Researcher: The residue that catches my eye at this site is a tryptophan, the only one in the target, set on a strand close to a run of arginines. The target is a PadR family transcriptional regulator from Pseudomonadota, possibly one domain of it. The target sequence: MKMSQSGLLVLKVFLEHASAPIYGYTLMQAAGISSGTLYPLLARFEAEGLLTSAWETSDPAKAGRPRRRLYRMTAHGTRVATEVLSQLRGGVLV
The binder is an 86-residue minibinder, and it is the first current lead. Its starting sequence: MNIKEARKEFKKLVKQAKKTIKEAKKYLKKLGAKESMKELKNFVKDLLKVIKKTIKALKKGDAEKAKELLFNQAVMLKVAKEEFLN

The predicted pose of the binder on its target:
């Protein structure tokens, strides 16, 4: 699988959060990438079955903000990410 | 997708993005969502960078690169609707 540096950073963040869902904004900050880089990656990862997503259940009026989309790594995504990062640990990312 | 189709799709996406951002600003102001407004401003800045790259690809007649960048624009438009209007 061909994986960009940004893609590896995103997968690393997901592995660090295991089964916990993550907001896109949190992913941007943790991975240090822009929304223009992040969201196309998330769309491709979801299309490949590496991620799923769902809306949070908060009431926007009570929260004082719009509902956010939560992203979660699938079991398949975890296997792929673990394999890719272990094979590349010496050359690409921490 | 050929270059003529790519130019047509580009114009459509830009028009839709302008409408969506206007609606998002209105909605965020109604909610009093100051942090979300800041996030939208940064998101628009990032979207403009992608649009500039798409214009460059279209001027070069690079249909394959334009197709990729239009995919990125379309994803960002969907995100704008989902993250700032829901």
């Amino acid at each position: 699988m061909k994986m960009s540096q940004s893609g590896l950073l995103v997968l690393k963040v997901f592995l660090e959060h295991a089964s916990a869902p993550i907001y896109g904004y949190t992913l941007m900050q943790a991975a240090g990438i822009s929304s223009g880089t992040l969201y196309p990656l998330l769309a491709r990862f979801e299309a490949e079955g590496l991620l799923t997503s769902a809306w949070e259940t908060s009431d926007p009026a009570k929260a004082g903000r719009p509902r956010r989309r939560l992203y979660r790594m699938t079991a398949h995504g975890t296997r792929v990410a673990t394999e890719v990062l272990s094979q590349l640990r010496g050359g690409v990312l921490v | 997708m050929n270059i003529k189709e790519a130019r047509k799709e580009f114009k459509k996406l830009v028009k839709q993005a302008k409408k969506t951002i206007k609606e998002a600003k209105k909605y965020l102001k109604k909610l009093g969502a100051k942090e979300s407004m800041k996030e939208l401003k940064n998101f628009v800045k990032d979207l403009l960078k992608v649009i500039k790259k798409t214009i460059k690809a279209l001027k070069k007649g690079d249909a394959e690169k334009a197709k990729e960048l239009l995919f990125n624009q379309a994803v960002m438009l969907k995100v704008a609707k989902e993250e700032f209007l829901n």
What does it do around that tryptophan?

Modeller: In the model, binder E82 and N86 lie against the tryptophan, target W55. Nearby, binder E83 hydrogen-bonds to the backbone of target R69. Helix 1 of the binder covers target P60, R65 and P66, mainly with Y27, L28 and L31. Helices 2 and 3 reach target Y25, S35, G36, Y39, P40, A43 and R44. Structures and binding effects alike are calculated, not measured, so only experiments can show whether any of these designs binds.

Researcher: Start on binder helix 2, with E39→I. What happens?

Modeller: Computed binding stays about level, so the substitution is not carried forward. E39 rests against target Y25 and forms a salt bridge with target R68. I39 keeps the tyrosine contact but cannot pair with the arginine. Perhaps greasy contact with Y25 makes up for the lost charge pairing.

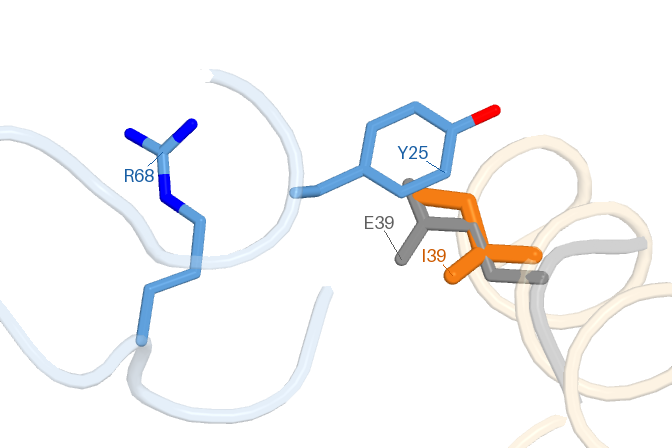
E39→I on the binder, old side chain gray and new one orange, beside target Y25 and R68 in blue. In every panel, a dashed line is a polar contact in that particular model; the text goes by what most predictions agree on, which may be fewer bonds.

Researcher: And E83→I, on binder helix 3?

Modeller: No real change in computed binding; the current lead stays. E83's hydrogen bond to the R69 backbone disappears, and I83 makes only light contact with target Y39, W55, P66, R67 and R69. The backbone of binder N86 gains a hydrogen bond to target R67, which may offset part of the loss.

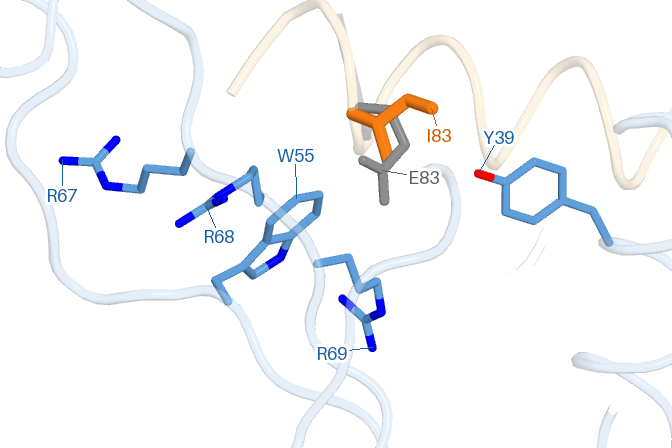
E83→I on the binder, near target Y39, W55, R67, R68 and R69.

Researcher: Next, a double variant: A33→E in the loop after helix 1, with E82→Q on helix 3.

Modeller: Computed binding goes down, and both substitutions are dropped. A33 sits against target R65 and E82 against W55, but the variant has no reliable predicted arrangement at the interface. Without one, the contacts cannot explain the drop, nor can it be assigned to either substitution.

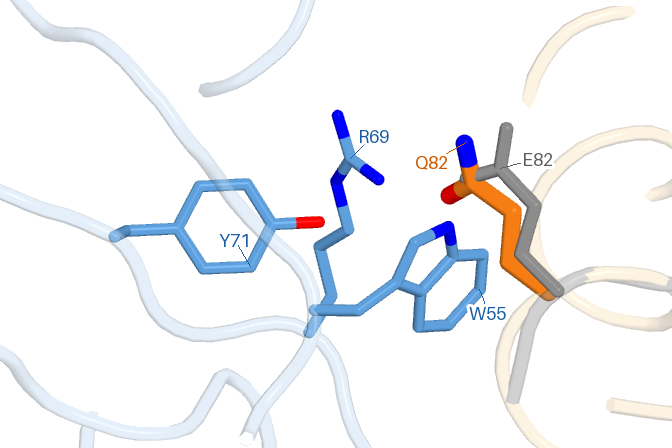
E82→Q on the binder, one of the pair, near target W55, R69 and Y71.

Researcher: Then take position 82 alone, with E82→V.

Modeller: Down again, so E82 remains. The glutamate lies along W55; with valine, the model no longer settles on a trustworthy pose. A likely reason is size: valine is shorter and may not cover the tryptophan as well.

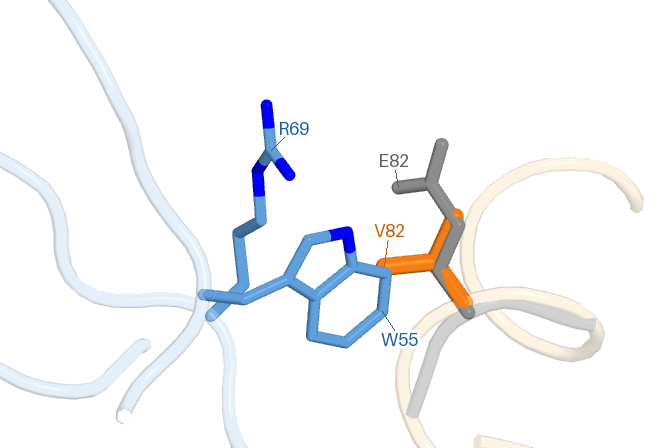
E82→V on the binder, near target W55 and R69.

Researcher: What about a long side chain of opposite charge, E82→R?

Modeller: Computed binding is roughly unchanged, and the current lead keeps its glutamate. R82 still covers W55 and also touches target R69, but that places two positive charges close together. The extra contact and the repulsion may roughly cancel.

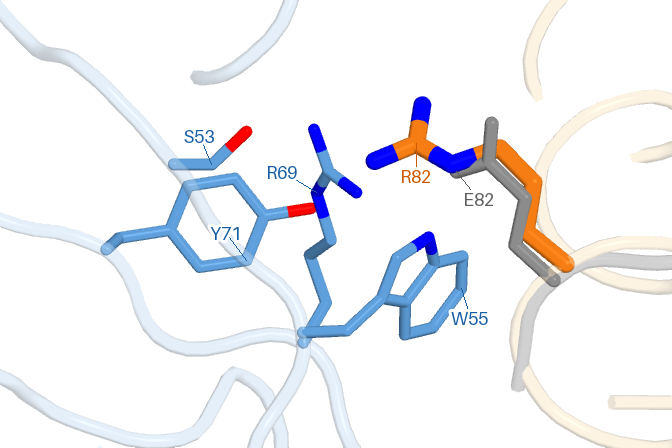
E82→R on the binder, near target S53, W55, R69 and Y71.

Researcher: Back to helix 2: D46→H.

Modeller: This lowers computed binding, and the substitution is rejected. D46 hydrogen-bonds to both the backbone and the side chain of target S35. Histidine is bulkier and lacks aspartate's full negative charge, so it may not replace those bonds. The interface is no longer confidently predicted, so its new contacts can't be read.

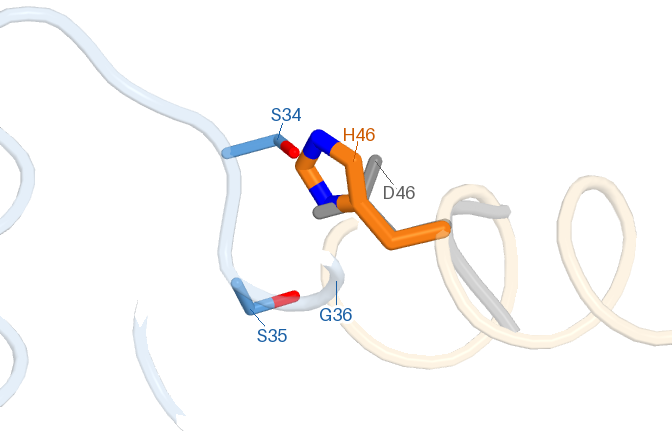
D46→H, with the variant laid onto the earlier design's pose, near target S34, S35 and G36.

Researcher: Now two changes on helix 2 together, E39→Q/N42→T.

Modeller: Computed binding goes up, and both substitutions enter the current lead. Q39 still rests against Y25 but gives up the salt bridge with R68. Residue 42 has no lasting contact with the target before or after. A neutral polar side chain may suit position 39, though this pair cannot separate its effect from that of T42.

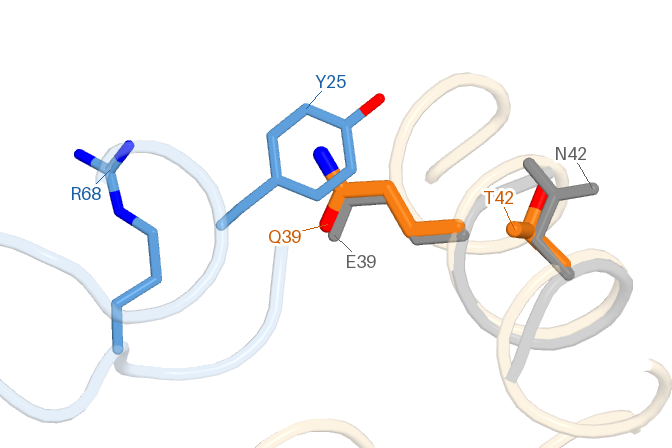
E39→Q, shown from the double variant with N42→T, near target Y25 and R68.

Researcher: With T42 kept, try Q39→E/E83→Q.

Modeller: The prediction is lower computed binding, so Q39 and E83 stay. E39 recovers its salt bridge with R68, and Q83 exchanges the bond to the R69 backbone for one to target Y39. D46 also gains contact with S35. On paper the contacts look no poorer, so they do not account for the fall, and the two substitutions cannot be told apart.

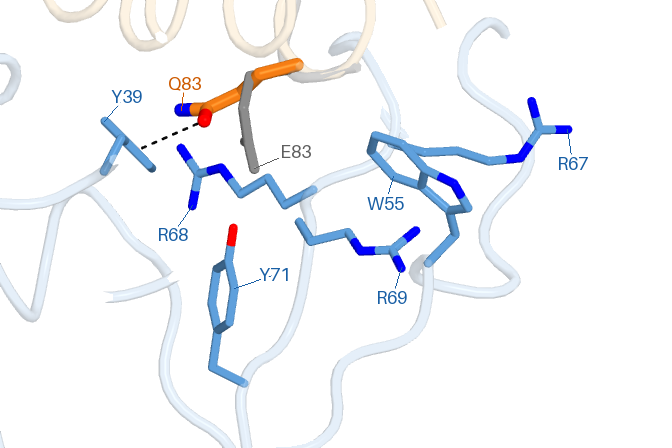
E83→Q on the binder, one of the pair, near target Y39, W55, R67, R68, R69 and Y71.

Researcher: On helix 3, N72→S?

Modeller: Little moves: computed binding is about the same, and N72 stays. Asparagine and serine both sit against target P40. Both are small and polar, which probably explains why the exchange matters so little.

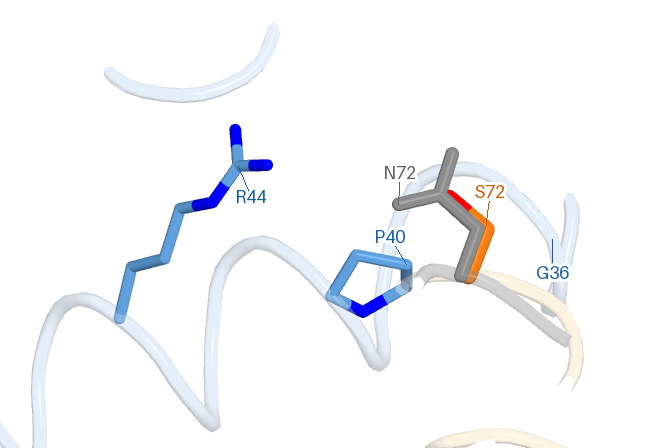
N72→S on the binder, near target G36, P40 and R44.

Researcher: Near the end of the chain, L85→A.

Modeller: Computed binding goes up, and A85 joins the current lead. L85 only grazes target P66, and A85 has no steady contact at all. Around it, E83 moves onto W55 but loses its bond to the R69 backbone, while N86 comes away from W55. These mixed changes give no clear reason for the gain; a smaller side chain may simply let the chain end settle differently.

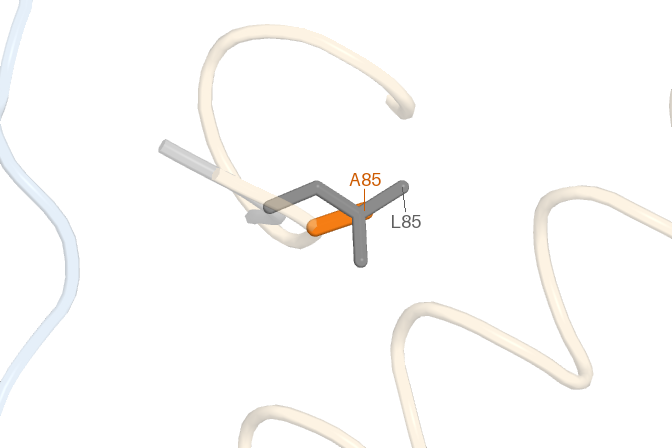
L85→A on the binder, with no target residue close enough to be drawn.

Researcher: On helix 1, L31→F, swapping one hydrophobic side chain for a larger one.

Modeller: Computed binding goes down sharply, so L31 stays. Leucine nestles against target P60, R65 and P66. Phenylalanine keeps P60 and picks up G64, but loses R65 and P66. The larger ring probably fits this surface less well.

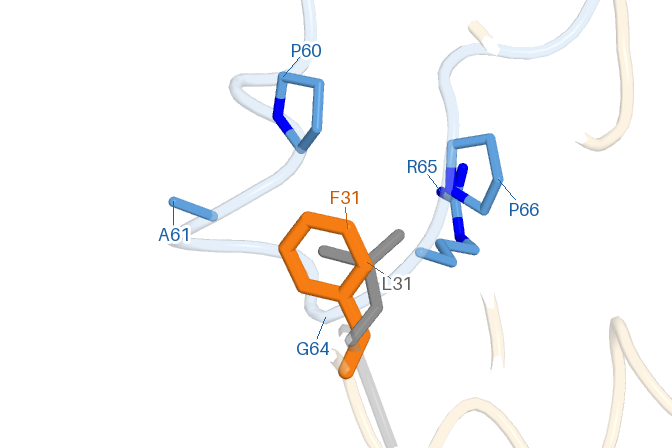
L31→F on the binder, near target P60, A61, G64, R65 and P66.

Researcher: And F43→W on helix 2, one aromatic for another?

Modeller: Another large drop in computed binding, and F43 is retained. The phenylalanine lies against target S35 and Y39. Once tryptophan replaces it, the predicted interface is too uncertain to interpret. Both side chains are aromatic, so added bulk is the likelier problem.

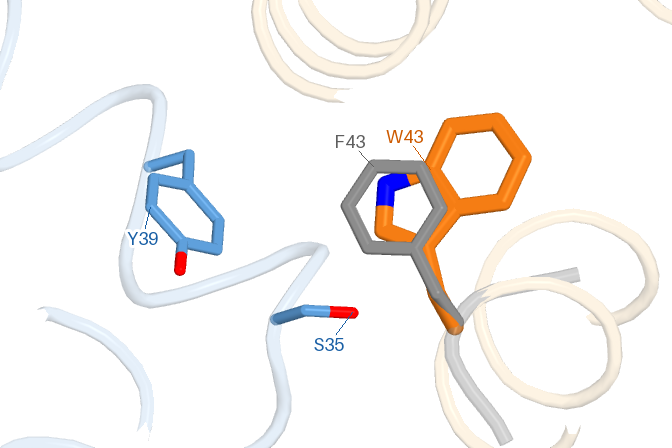
F43→W on the binder, near target S35 and Y39.

Researcher: Return to position 39 with another partner: Q39→E/A63→V.

Modeller: Computed binding goes down; neither change is kept. E39 again holds Y25 and pairs with R68, while residue 63, on helix 3, has no steady target contact as alanine or valine. The restored salt bridge does not bring a net gain, but the share due to V63 is unknown.

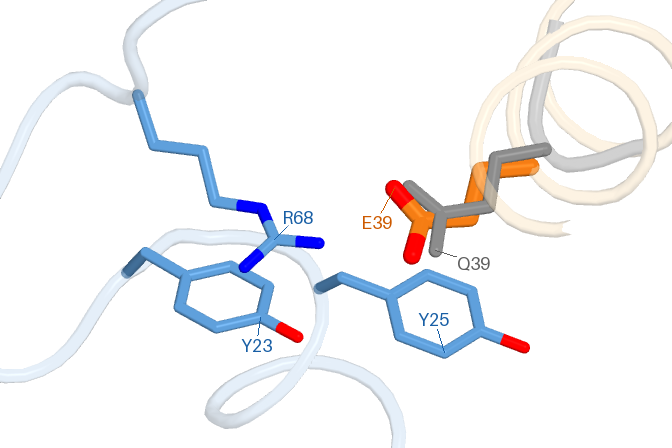
Q39→E, shown from the double variant with A63→V, near target Y23, Y25 and R68.

Researcher: Then Q39→I by itself.

Modeller: Down once more, so glutamine stays. I39 still touches Y25, but binder F71 loses its contact with target R44. Isoleucine cannot offer glutamine's polarity, which may matter in this version of the binder, even though isoleucine matched glutamate in the starting design.

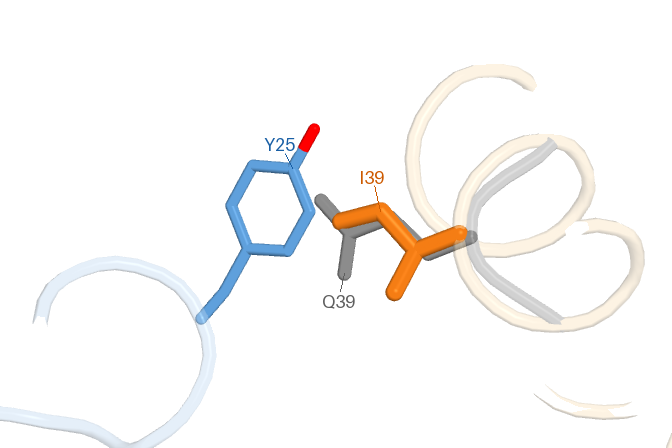
Q39→I on the binder, beside target Y25.

Researcher: At the very last residue, N86→M.

Modeller: Computed binding goes up by a large margin, and M86 enters the current lead. Its direct contacts hardly explain that: N86 brushes target P60, P66 and R67, and M86 only P66 and R67. E83 regains its bond to the R69 backbone. Methionine's greasier side chain may suit this edge, but the size of the gain remains unexplained.

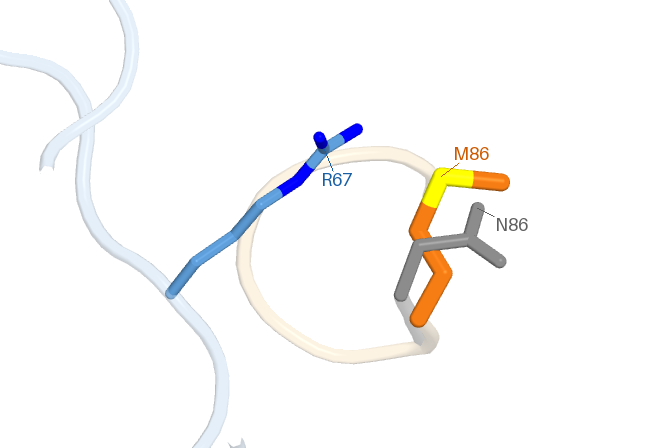
N86→M on the binder, near target R67.

Researcher: And F84→Q, two residues earlier?

Modeller: Computed binding falls steeply, and F84 stays. F84 only skims P66, and Q84 has no steady contact. E83 loses both its bond to the R69 backbone and its contact with that arginine, although S36 now meets P66, and M86 reaches W55 and hydrogen-bonds to R67 through its backbone. Those gains do not rescue the variant. Perhaps the hydrophobic F84 matters more for the binder's own shape than for touching the target.

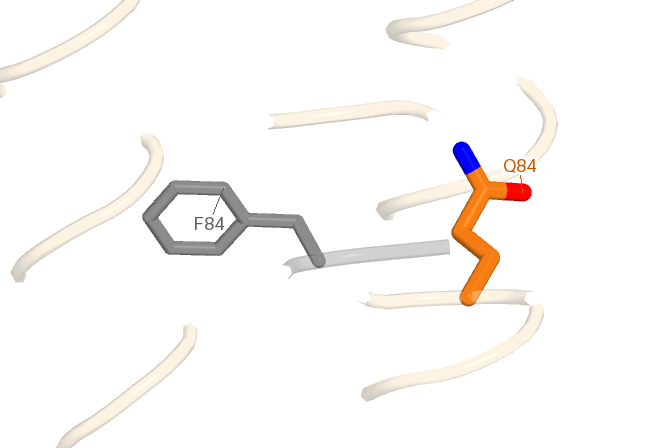
F84→Q, with the old binder laid onto the new pose; no target residue is close enough to be drawn.

Researcher: Which design stands at the end, and what does it carry?

Modeller: The best is the variant with M86. It differs from the start by E39→Q/N42→T/L85→A/N86→M, and its computed binding is far above the starting design's. The final sequence: MNIKEARKEFKKLVKQAKKTIKEAKKYLKKLGAKESMKQLKTFVKDLLKVIKKTIKALKKGDAEKAKELLFNQAVMLKVAKEEFAM

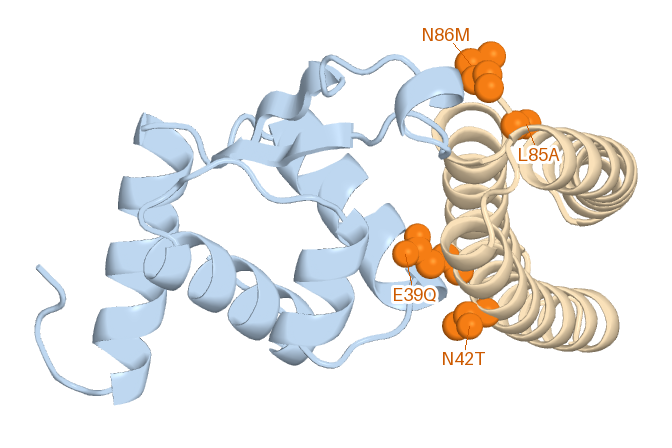
The whole final complex, target pale blue and binder pale orange, with the side chains that differ from the start as orange spheres.

Researcher: So what does this target want from a binder?

Modeller: The predictions favor a hydrophobic helix 1, with L31 fitted against P60, R65 and P66; phenylalanine there is too much. On helix 2, they favor F43 against S35 and Y39, without tryptophan's extra bulk, and D46 bonded to S35.

At position 39, glutamine does best beside Y25, though its gain arrived with T42. A salt bridge to R68 is no guarantee of better binding: losing it costs nothing in E39→I, and both variants that restore it do worse, each with a second change.

Facing W55, position 82 seems to need reach more than a particular charge: glutamate and arginine score alike, valine worse. Glutamine remains unsettled, since it was tried only with A33→E. E83's bond to the R69 backbone looks useful but not essential, and position 72 tolerates asparagine or serine beside P40.

At the chain end, the predictions favor A85 and M86 and warn against replacing F84 with glutamine. Light contact there does not mean little effect, and the contacts alone would not have foretold those results.